# Substitutions at the interface of a minibinder and a Nocardia DUF6841 protein

The target was a DUF6841 domain-containing protein from Nocardia.

Target sequence: MNTSSTTELTTQISRWYESYLEALPGLLTGDLPTLFDYFAVPMLSVSSSGAVTLRNAAEVVNGYVTMFEAAHEAKRRRGVECGHTIRILNARAATISATWEWHDDDGNALAKIPYETLLADSGDGWRIVVITQLDPDLDAAVSPITLQSPSVRLGS

Starting minibinder: MREIDLNLGFSSALFRAVLRANFMLNYYIFVDAGTSEESREILREFEERFEEAVENNDDDEELVELLEEIRDFFEEIEEEIERRR

This is the structural model for those sequences.
Amino acid sequence: MNTSSTTELTTQISRWYESYLEALPGLLTGDLPTLFDYFAVPMLSVSSSGAVTLRNAAEVVNGYVTMFEAAHEAKRRRGVECGHTIRILNARAATISATWEWHDDDGNALAKIPYETLLADSGDGWRIVVITQLDPDLDAAVSPITLQSPSVRLGS
Amino acid sequence: MREIDLNLGFSSALFRAVLRANFMLNYYIFVDAGTSEESREILREFEERFEEAVENNDDDEELVELLEEIRDFFEEIEEEIERRR
């Protein structure tokens, strides 16, 4: 009998995510056995620059290092998870949408960056199979539209 | 509670290499099925030297030389694994 309801699966993913967040400090300093409990090999990384298949563990590590090098160059020193949404796609697939606020050394907020991850369970547990870093400039470019009438709001 | 800290105290030129070395050391020691036990013992010695060098954080040139040794050993491991296939 299939009793894996959306509620039951959401609870599983929520527990997975909490353990992932607890592991993050170690992951950033190279706790690699733990990293591969959360990230699949292979996996796909997608950004505004394109889609990159990370085919083996070394490529996954390189993608991770590159992401943090870019953050470090941008003066992002501390990240705070500001919220997330879990969406169940099916019994073996889910997404987590999460937003991270990055601060510099002085505690100034620099950016809020949304991330989308696709999780899959291929038989040995849930892992990230696709990660996207959404373009914060695109989110910022979605500015309030001055609205007048319903037809004007949609057309102009 | 849900925080991460990227302040590692390295120049940008070293940041990538330090993270990669740490990740790949742990990969070959604990994850890769093809790494021999002899190679794992050597890698554990590298890991100890690496941790000490990172904690001292006082001589980029010494750290760079160690990272090159580690990278070269990773290449030897991969060549050995490929020869066995």

All structures and binding effects described here were computed with a model, not measured.

## The first helix and the N-terminal strand

The first variant of the binder, p.Ser12Asn + p.Asn26Phe, improved predicted binding and became the parent sequence. The starting design could not be placed reliably, but now Asn12 lay against target His72 and hydrogen-bonded to target Arg77, while Phe26 met target Leu32, Phe36 and Val61. A phenyl ring probably suited that hydrophobic patch better than an amide, though neither substitution was tested alone.

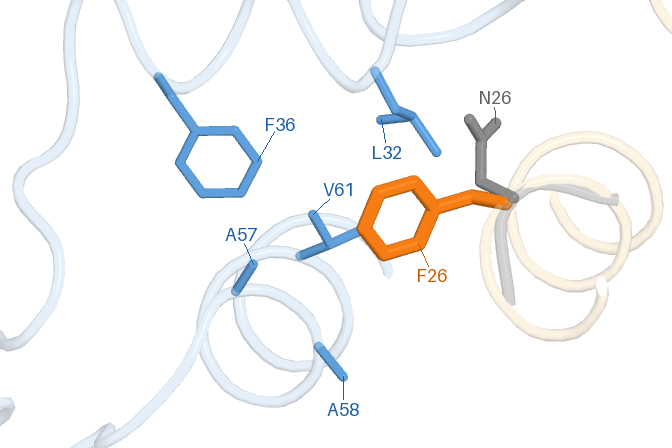
The p.Asn26Phe site, with the old side chain gray, the new one orange and target residues, including Leu32, Phe36 and Val61, blue. Each close-up shows one of several predicted models, with close polar atoms joined by dashes; the text follows the consensus of the predictions, so the two can differ.

Next, p.Glu3Gly + p.Asp5Glu + p.Asn12Ala was predicted to be severely damaging. No dependable binding mode remained. Glycine could not keep Glu3's salt bridge to target Arg78, nor alanine Asn12's hydrogen bond to target Arg77, and either loss may have mattered.

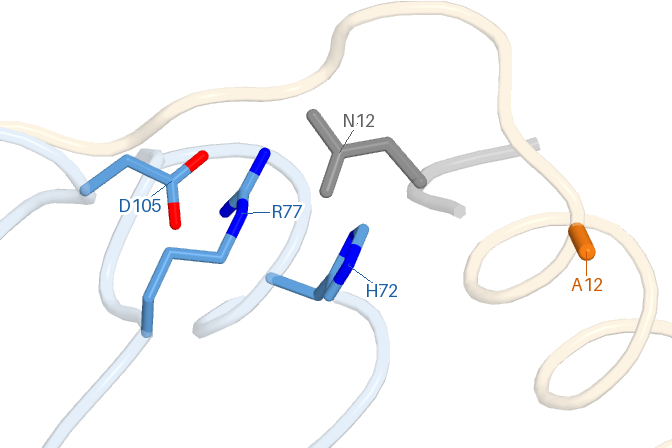
Binder p.Asn12Ala beside target His72, Arg77 and Asp105.

With p.Leu19Met + p.Glu55Arg, predicted affinity increased, and both substitutions were kept. Met19 retained leucine's contacts with target Leu28, Val65 and Glu69 but gave up Phe68, which binder Phe15 now touched. On the second helix, Arg55 hydrogen-bonded to target Thr29, where glutamate had lacked a stable partner. Flexible methionine may have let the first helix settle differently.

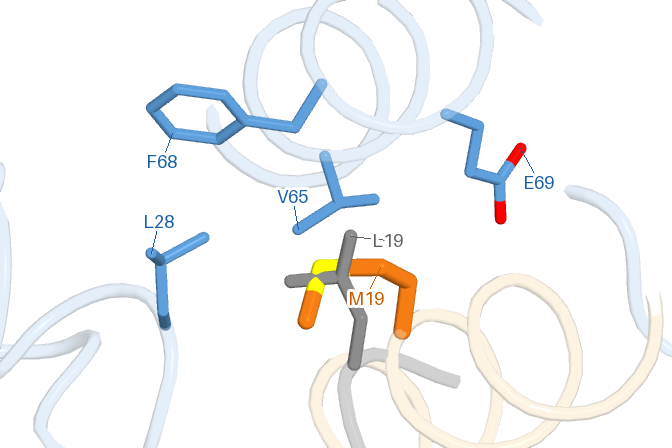
Binder p.Leu19Met among target Leu28, Val65, Phe68 and Glu69.

The combination p.Arg2Gln + p.Glu3Asp + p.Phe26His was predicted to destabilize the complex greatly, leaving the binder's position uncertain. Glutamine lacked the charge for Arg2's salt bridge to target Glu18, and histidine put a polar ring where Phe26 had covered target Leu32, Pro33, Phe36, Ala57 and Val61. Both were plausible costs.

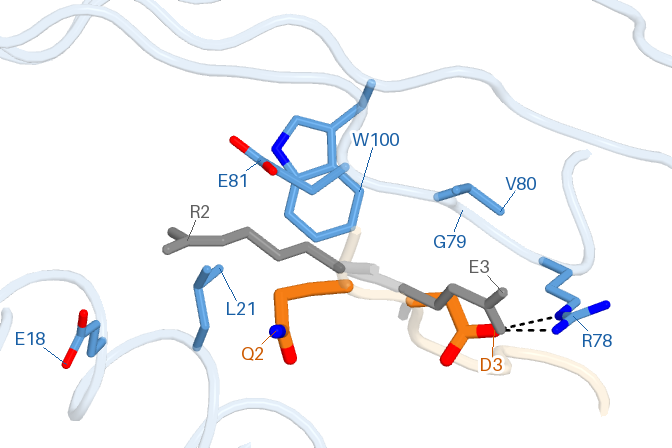
Binder p.Arg2Gln + p.Glu3Asp near target Glu18, Leu21, Arg78 and Glu81.

Predicted binding fell sharply with p.Asn7Arg + p.Phe23Met + p.Glu82Leu, and the model found no convincing arrangement. Phe23 had rested on target Ala58, Val61 and Asn62, whereas Asn7 had only grazed target Arg77 and Glu82 had no lasting contact. Losing the ring may have hurt, but so might a bulky cation in the loop.

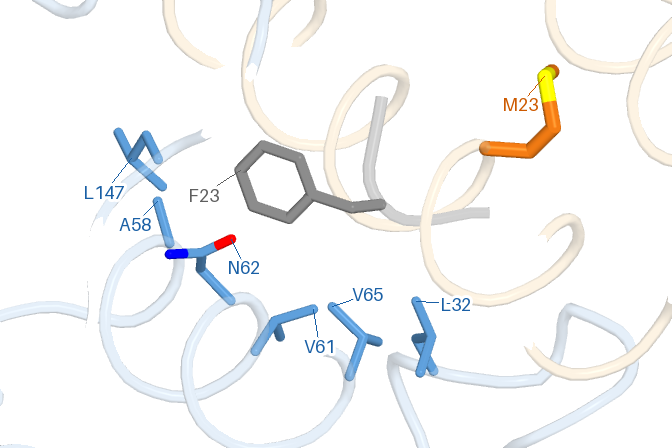
Binder p.Phe23Met with target Ala58, Val61 and Asn62.

## The connecting loop and the helical face

The pair p.Phe10Thr + p.Asn12Lys was predicted to be highly damaging and could not be docked with confidence. In the parent sequence, both Asn12 and the backbone of Phe10 had hydrogen-bonded to target His72. A long, charged lysine may have fitted poorly there, or threonine may have reshaped the loop.

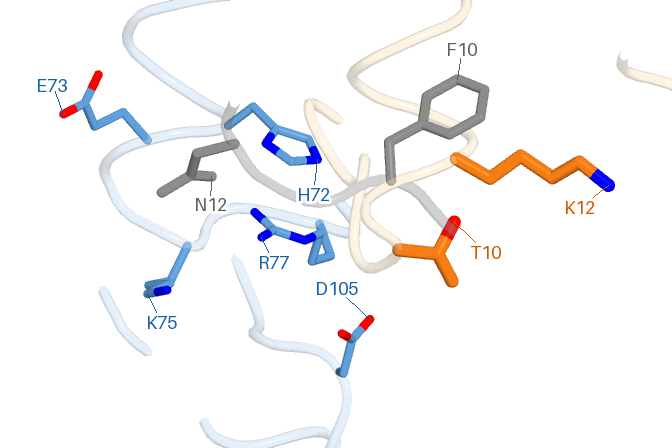
Binder p.Phe10Thr + p.Asn12Lys near target His72, Glu73 and Arg77.

For p.Leu8Gln + p.Phe10His + p.Arg85Phe, predicted affinity decreased. Gln8 gained hydrogen bonds to target Thr29 and the Pro25 backbone, while position 85 stayed unengaged. However, position 10 lost its bond to target His72, binder Asn22 its bond to the target Leu27 backbone, and binder Arg16 its salt bridge to target Glu69. The new contacts apparently did not repay these losses.

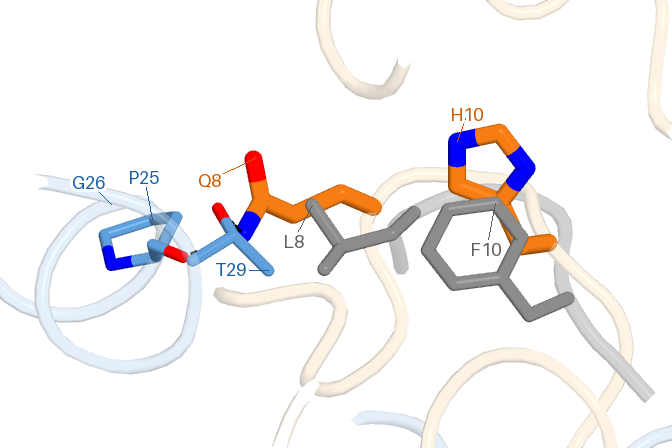
Binder p.Leu8Gln + p.Phe10His with target Pro25, Gly26 and Thr29.

Introducing p.Met19Leu + p.Phe23Lys + p.Arg85Gln reduced predicted binding. Lys23 hydrogen-bonded to target Asn62 but abandoned the ring's contacts with target Ala58 and Val61, probably a poor trade on a nonpolar surface. Leu19 reclaimed target Phe68 as binder Phe15 lost it, reversing the earlier exchange. Gln85 found no consistent partner.

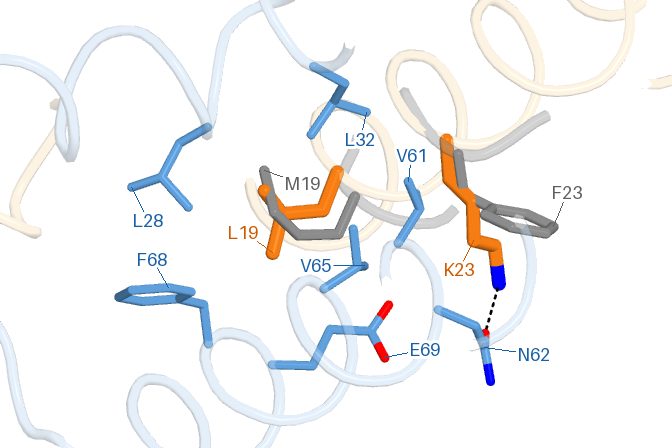
Binder p.Met19Leu + p.Phe23Lys against target Leu28, Asn62, Val65 and Phe68.

The variant p.Asn12Gln + p.Phe26Trp was predicted to destabilize the complex strongly, and no reliable geometry emerged. Both substitutions kept the general chemistry but added size. Glutamine may have overshot Asn12's hydrogen bond to target His72, or tryptophan may have crowded the patch around target Leu32 and Phe36.

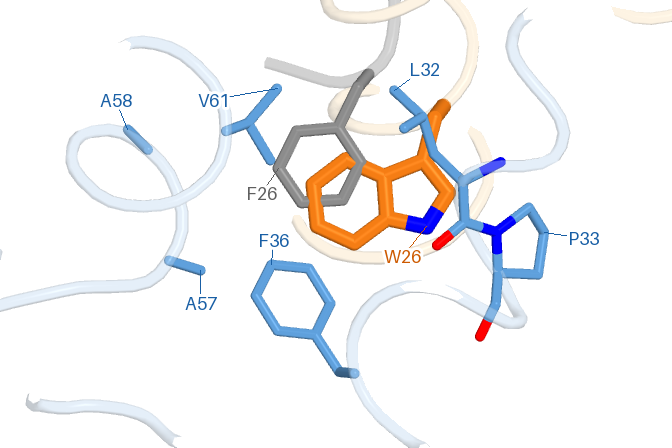
Binder p.Phe26Trp beside target Leu32, Pro33, Phe36 and Val61.

The set p.Met1Ser + p.Asp5Glu + p.Phe10Met was predicted to be advantageous and was carried forward. The contacts did not explain the gain. Ser1 lost methionine's contact with target Val80, Glu5 only brushed the target as aspartate had, and Met10 no longer made the backbone hydrogen bond to target His72.

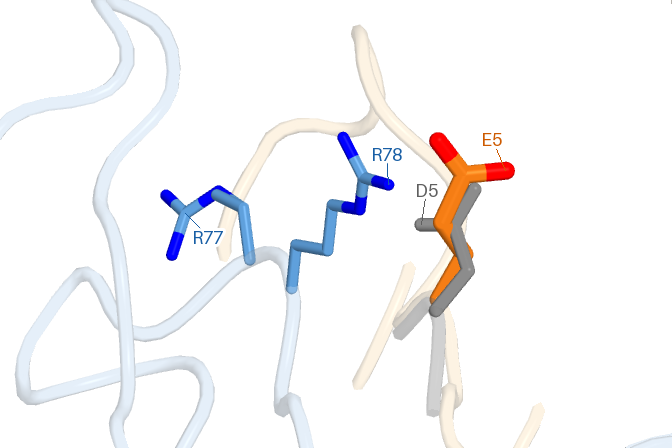
Binder p.Asp5Glu alongside target Arg77 and Arg78.

With p.Glu3Arg + p.Met19Tyr + p.Arg20Ser, predicted affinity decreased steeply and the binding mode became uncertain. Arg20 had hydrogen-bonded to target Asn62 and Thr66 and formed a salt bridge with Glu69, a network serine was probably too short to span. Tyrosine may also have crowded Met19's site at target Leu28 and Val65, while Arg3 reversed a charge near target Arg78.

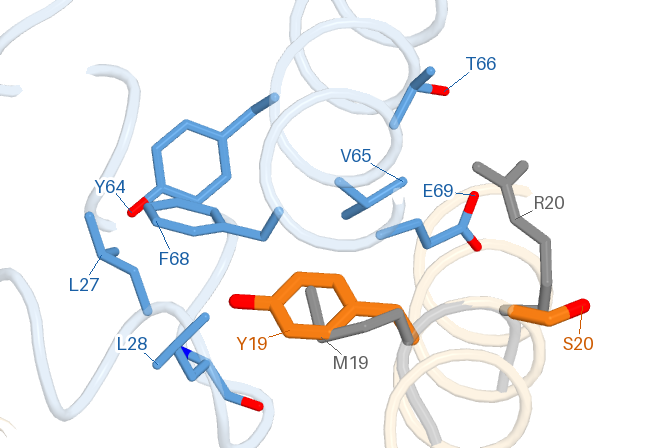
Binder p.Met19Tyr + p.Arg20Ser near target Leu28, Val65, Thr66 and Glu69.

Predicted binding was reduced by p.Leu8Val + p.Phe30Asn. Leu8 had leaned on target Arg77 and Phe30 on target Pro33, and the smaller replacements only skimmed those residues. Both positions seemed to benefit from a side chain with more reach.

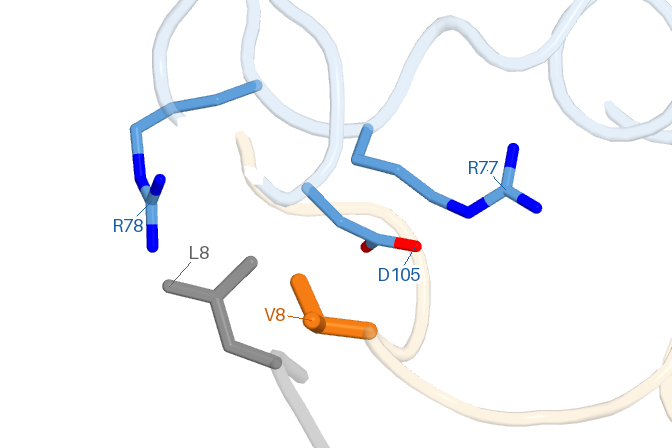
Binder p.Leu8Val with target Arg77, Arg78 and Asp105.

## Around target Phe68 and His72

The combination p.Ser1Leu + p.Glu5Gln + p.Phe15Gln was predicted to be very damaging. Phe15 had lain across target Phe68, Glu69 and His72, but Gln15 held none of them. Binder Ile4 also lost target Phe68, and Asn12 its bond to target His72. New packing of Leu1 on target Val80 and Gln5 on target Arg78 evidently did not compensate.

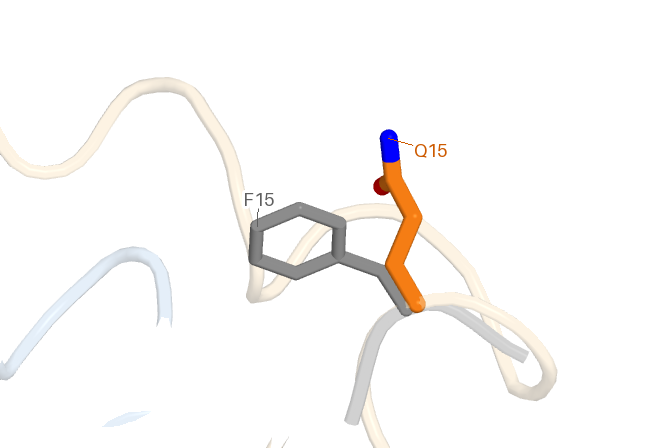
Binder p.Phe15Gln, with the old binder superimposed on the new pose.

The pair p.Phe15Tyr + p.Val54Ala greatly reduced predicted binding. Tyr15 kept only target His72, Ala54 scarcely reached valine's partner, target Thr29, and binder Ile4 and Met19 lost target Phe68 and Leu28, respectively. The added hydroxyl may have disturbed this hydrophobic cluster, though its effect was not separated from that of the alanine.

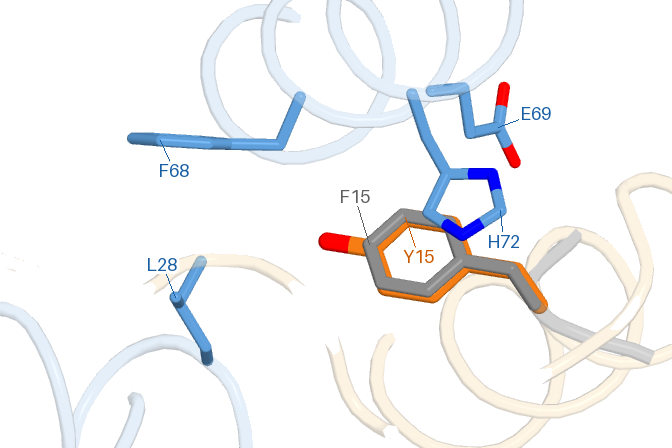
Binder p.Phe15Tyr among target Leu28, Phe68, Glu69 and His72.

For p.Leu6Met + p.Met19Phe, the model predicted a large destabilization and gave no trustworthy placement. Leu6 had nestled among target Leu28, Phe68, Arg77 and Trp102, and Met19 had also touched target Leu28. A longer chain and a rigid ring may together have overfilled this shared space.

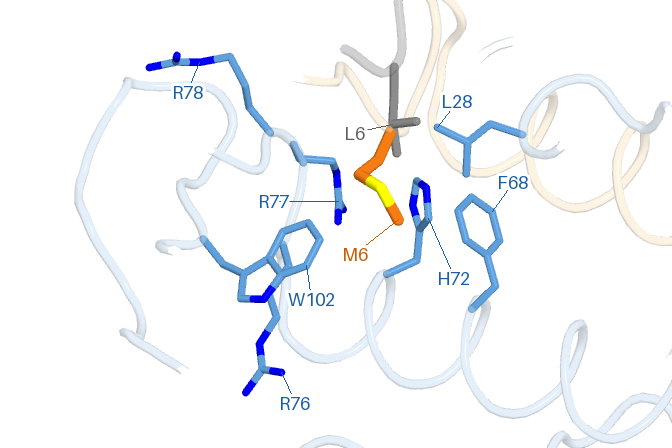
Binder p.Leu6Met with target Leu28, Phe68, Arg77 and Trp102.

The variant p.Ile4Leu + p.Asn7Gly was predicted to stabilize the complex and became the parent sequence. Leu4 kept the backbone hydrogen bond to target Gly79 and the contacts with target Leu24, Leu28 and Phe68, while trading packing on Gly79 and Trp102 for Pro25 and Trp100. The backbones of binder Gly7 and Met10 now bonded to target His72, and that of Gly9 to target Asp105. Glycine's conformational freedom may have drawn the loop closer, although leucine could share the credit.

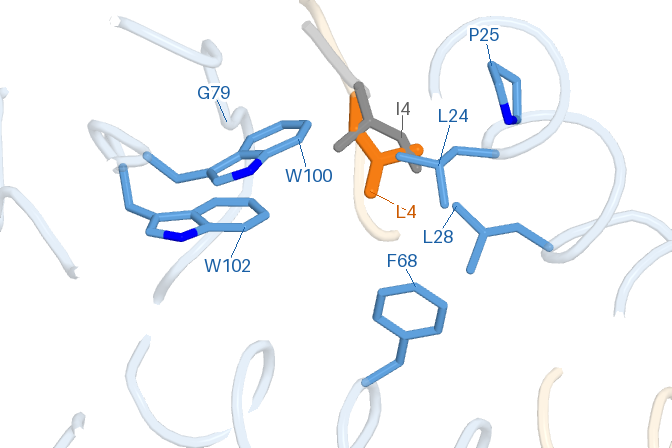
Binder p.Ile4Leu among target Leu24, Pro25, Leu28, Phe68 and Trp100.

With p.Gly7Arg + p.Phe23Tyr, predicted affinity dropped sharply, and the complex was no longer well defined. Arginine may have disfavored the loop shape that let Gly7 bond to target His72. Tyrosine added a hydroxyl where Phe23 had met target Ala58, Val61 and Asn62, another possible cost.

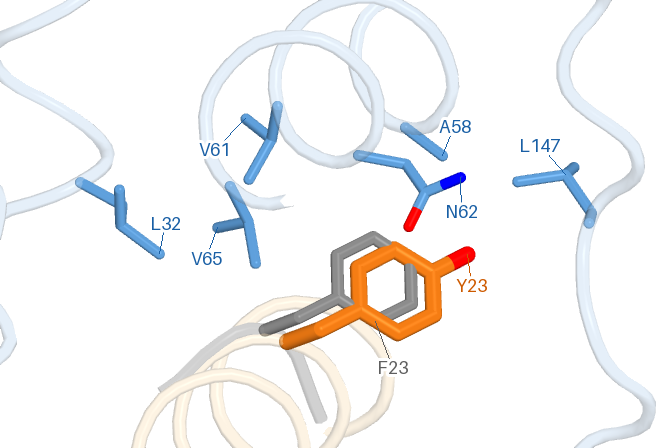
Binder p.Phe23Tyr near target Ala58, Val61 and Asn62.

## The whole interface

The best design carried p.Met1Ser + p.Ile4Leu + p.Asp5Glu + p.Asn7Gly + p.Phe10Met + p.Ser12Asn + p.Leu19Met + p.Asn26Phe + p.Glu55Arg. Its predicted binding was greatly improved over the start, and its interface was modelled with confidence.

Final sequence: SRELELGLGMSNALFRAVMRANFMLFYYIFVDAGTSEESREILREFEERFEEAVRNNDDDEELVELLEEIRDFFEEIEEEIERRR

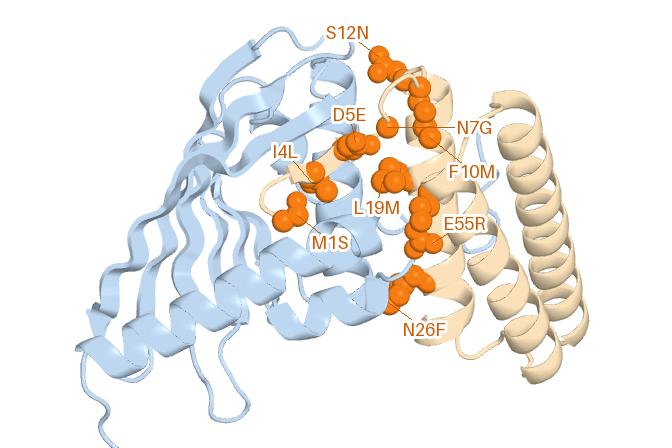
The final complex, with the target pale blue, the binder pale orange and side chains that differ from the start as orange spheres.

Because substitutions always came in groups, the preferences at single positions remained inferences. The predictions favored a binder strand paired with the backbone of target Arg77, Gly79 and Glu81, with leucines at positions 4 and 6 against target Leu28 and Phe68. Complementary charges flanked them: binder Arg2 met target Glu18 and Glu81, and binder Glu3 and Glu5 met target Arg78. Glycine at 7 and asparagine at 12 supplied hydrogen bonds to target His72.

Along the first helix, the predictions favored phenylalanine at 15 and flexible methionine at 19 over the region of target Leu28 and Phe68, arginine at 20 toward target Glu69, and phenylalanines at 23, 26 and 30 across the surface bearing target Val61, Leu32 and Pro33. They disfavored variants that made these rings more polar or larger, put an aromatic at 19 or arginine at 7, or replaced Asn12, and new hydrogen bonds did not rescue variants that lost established contacts.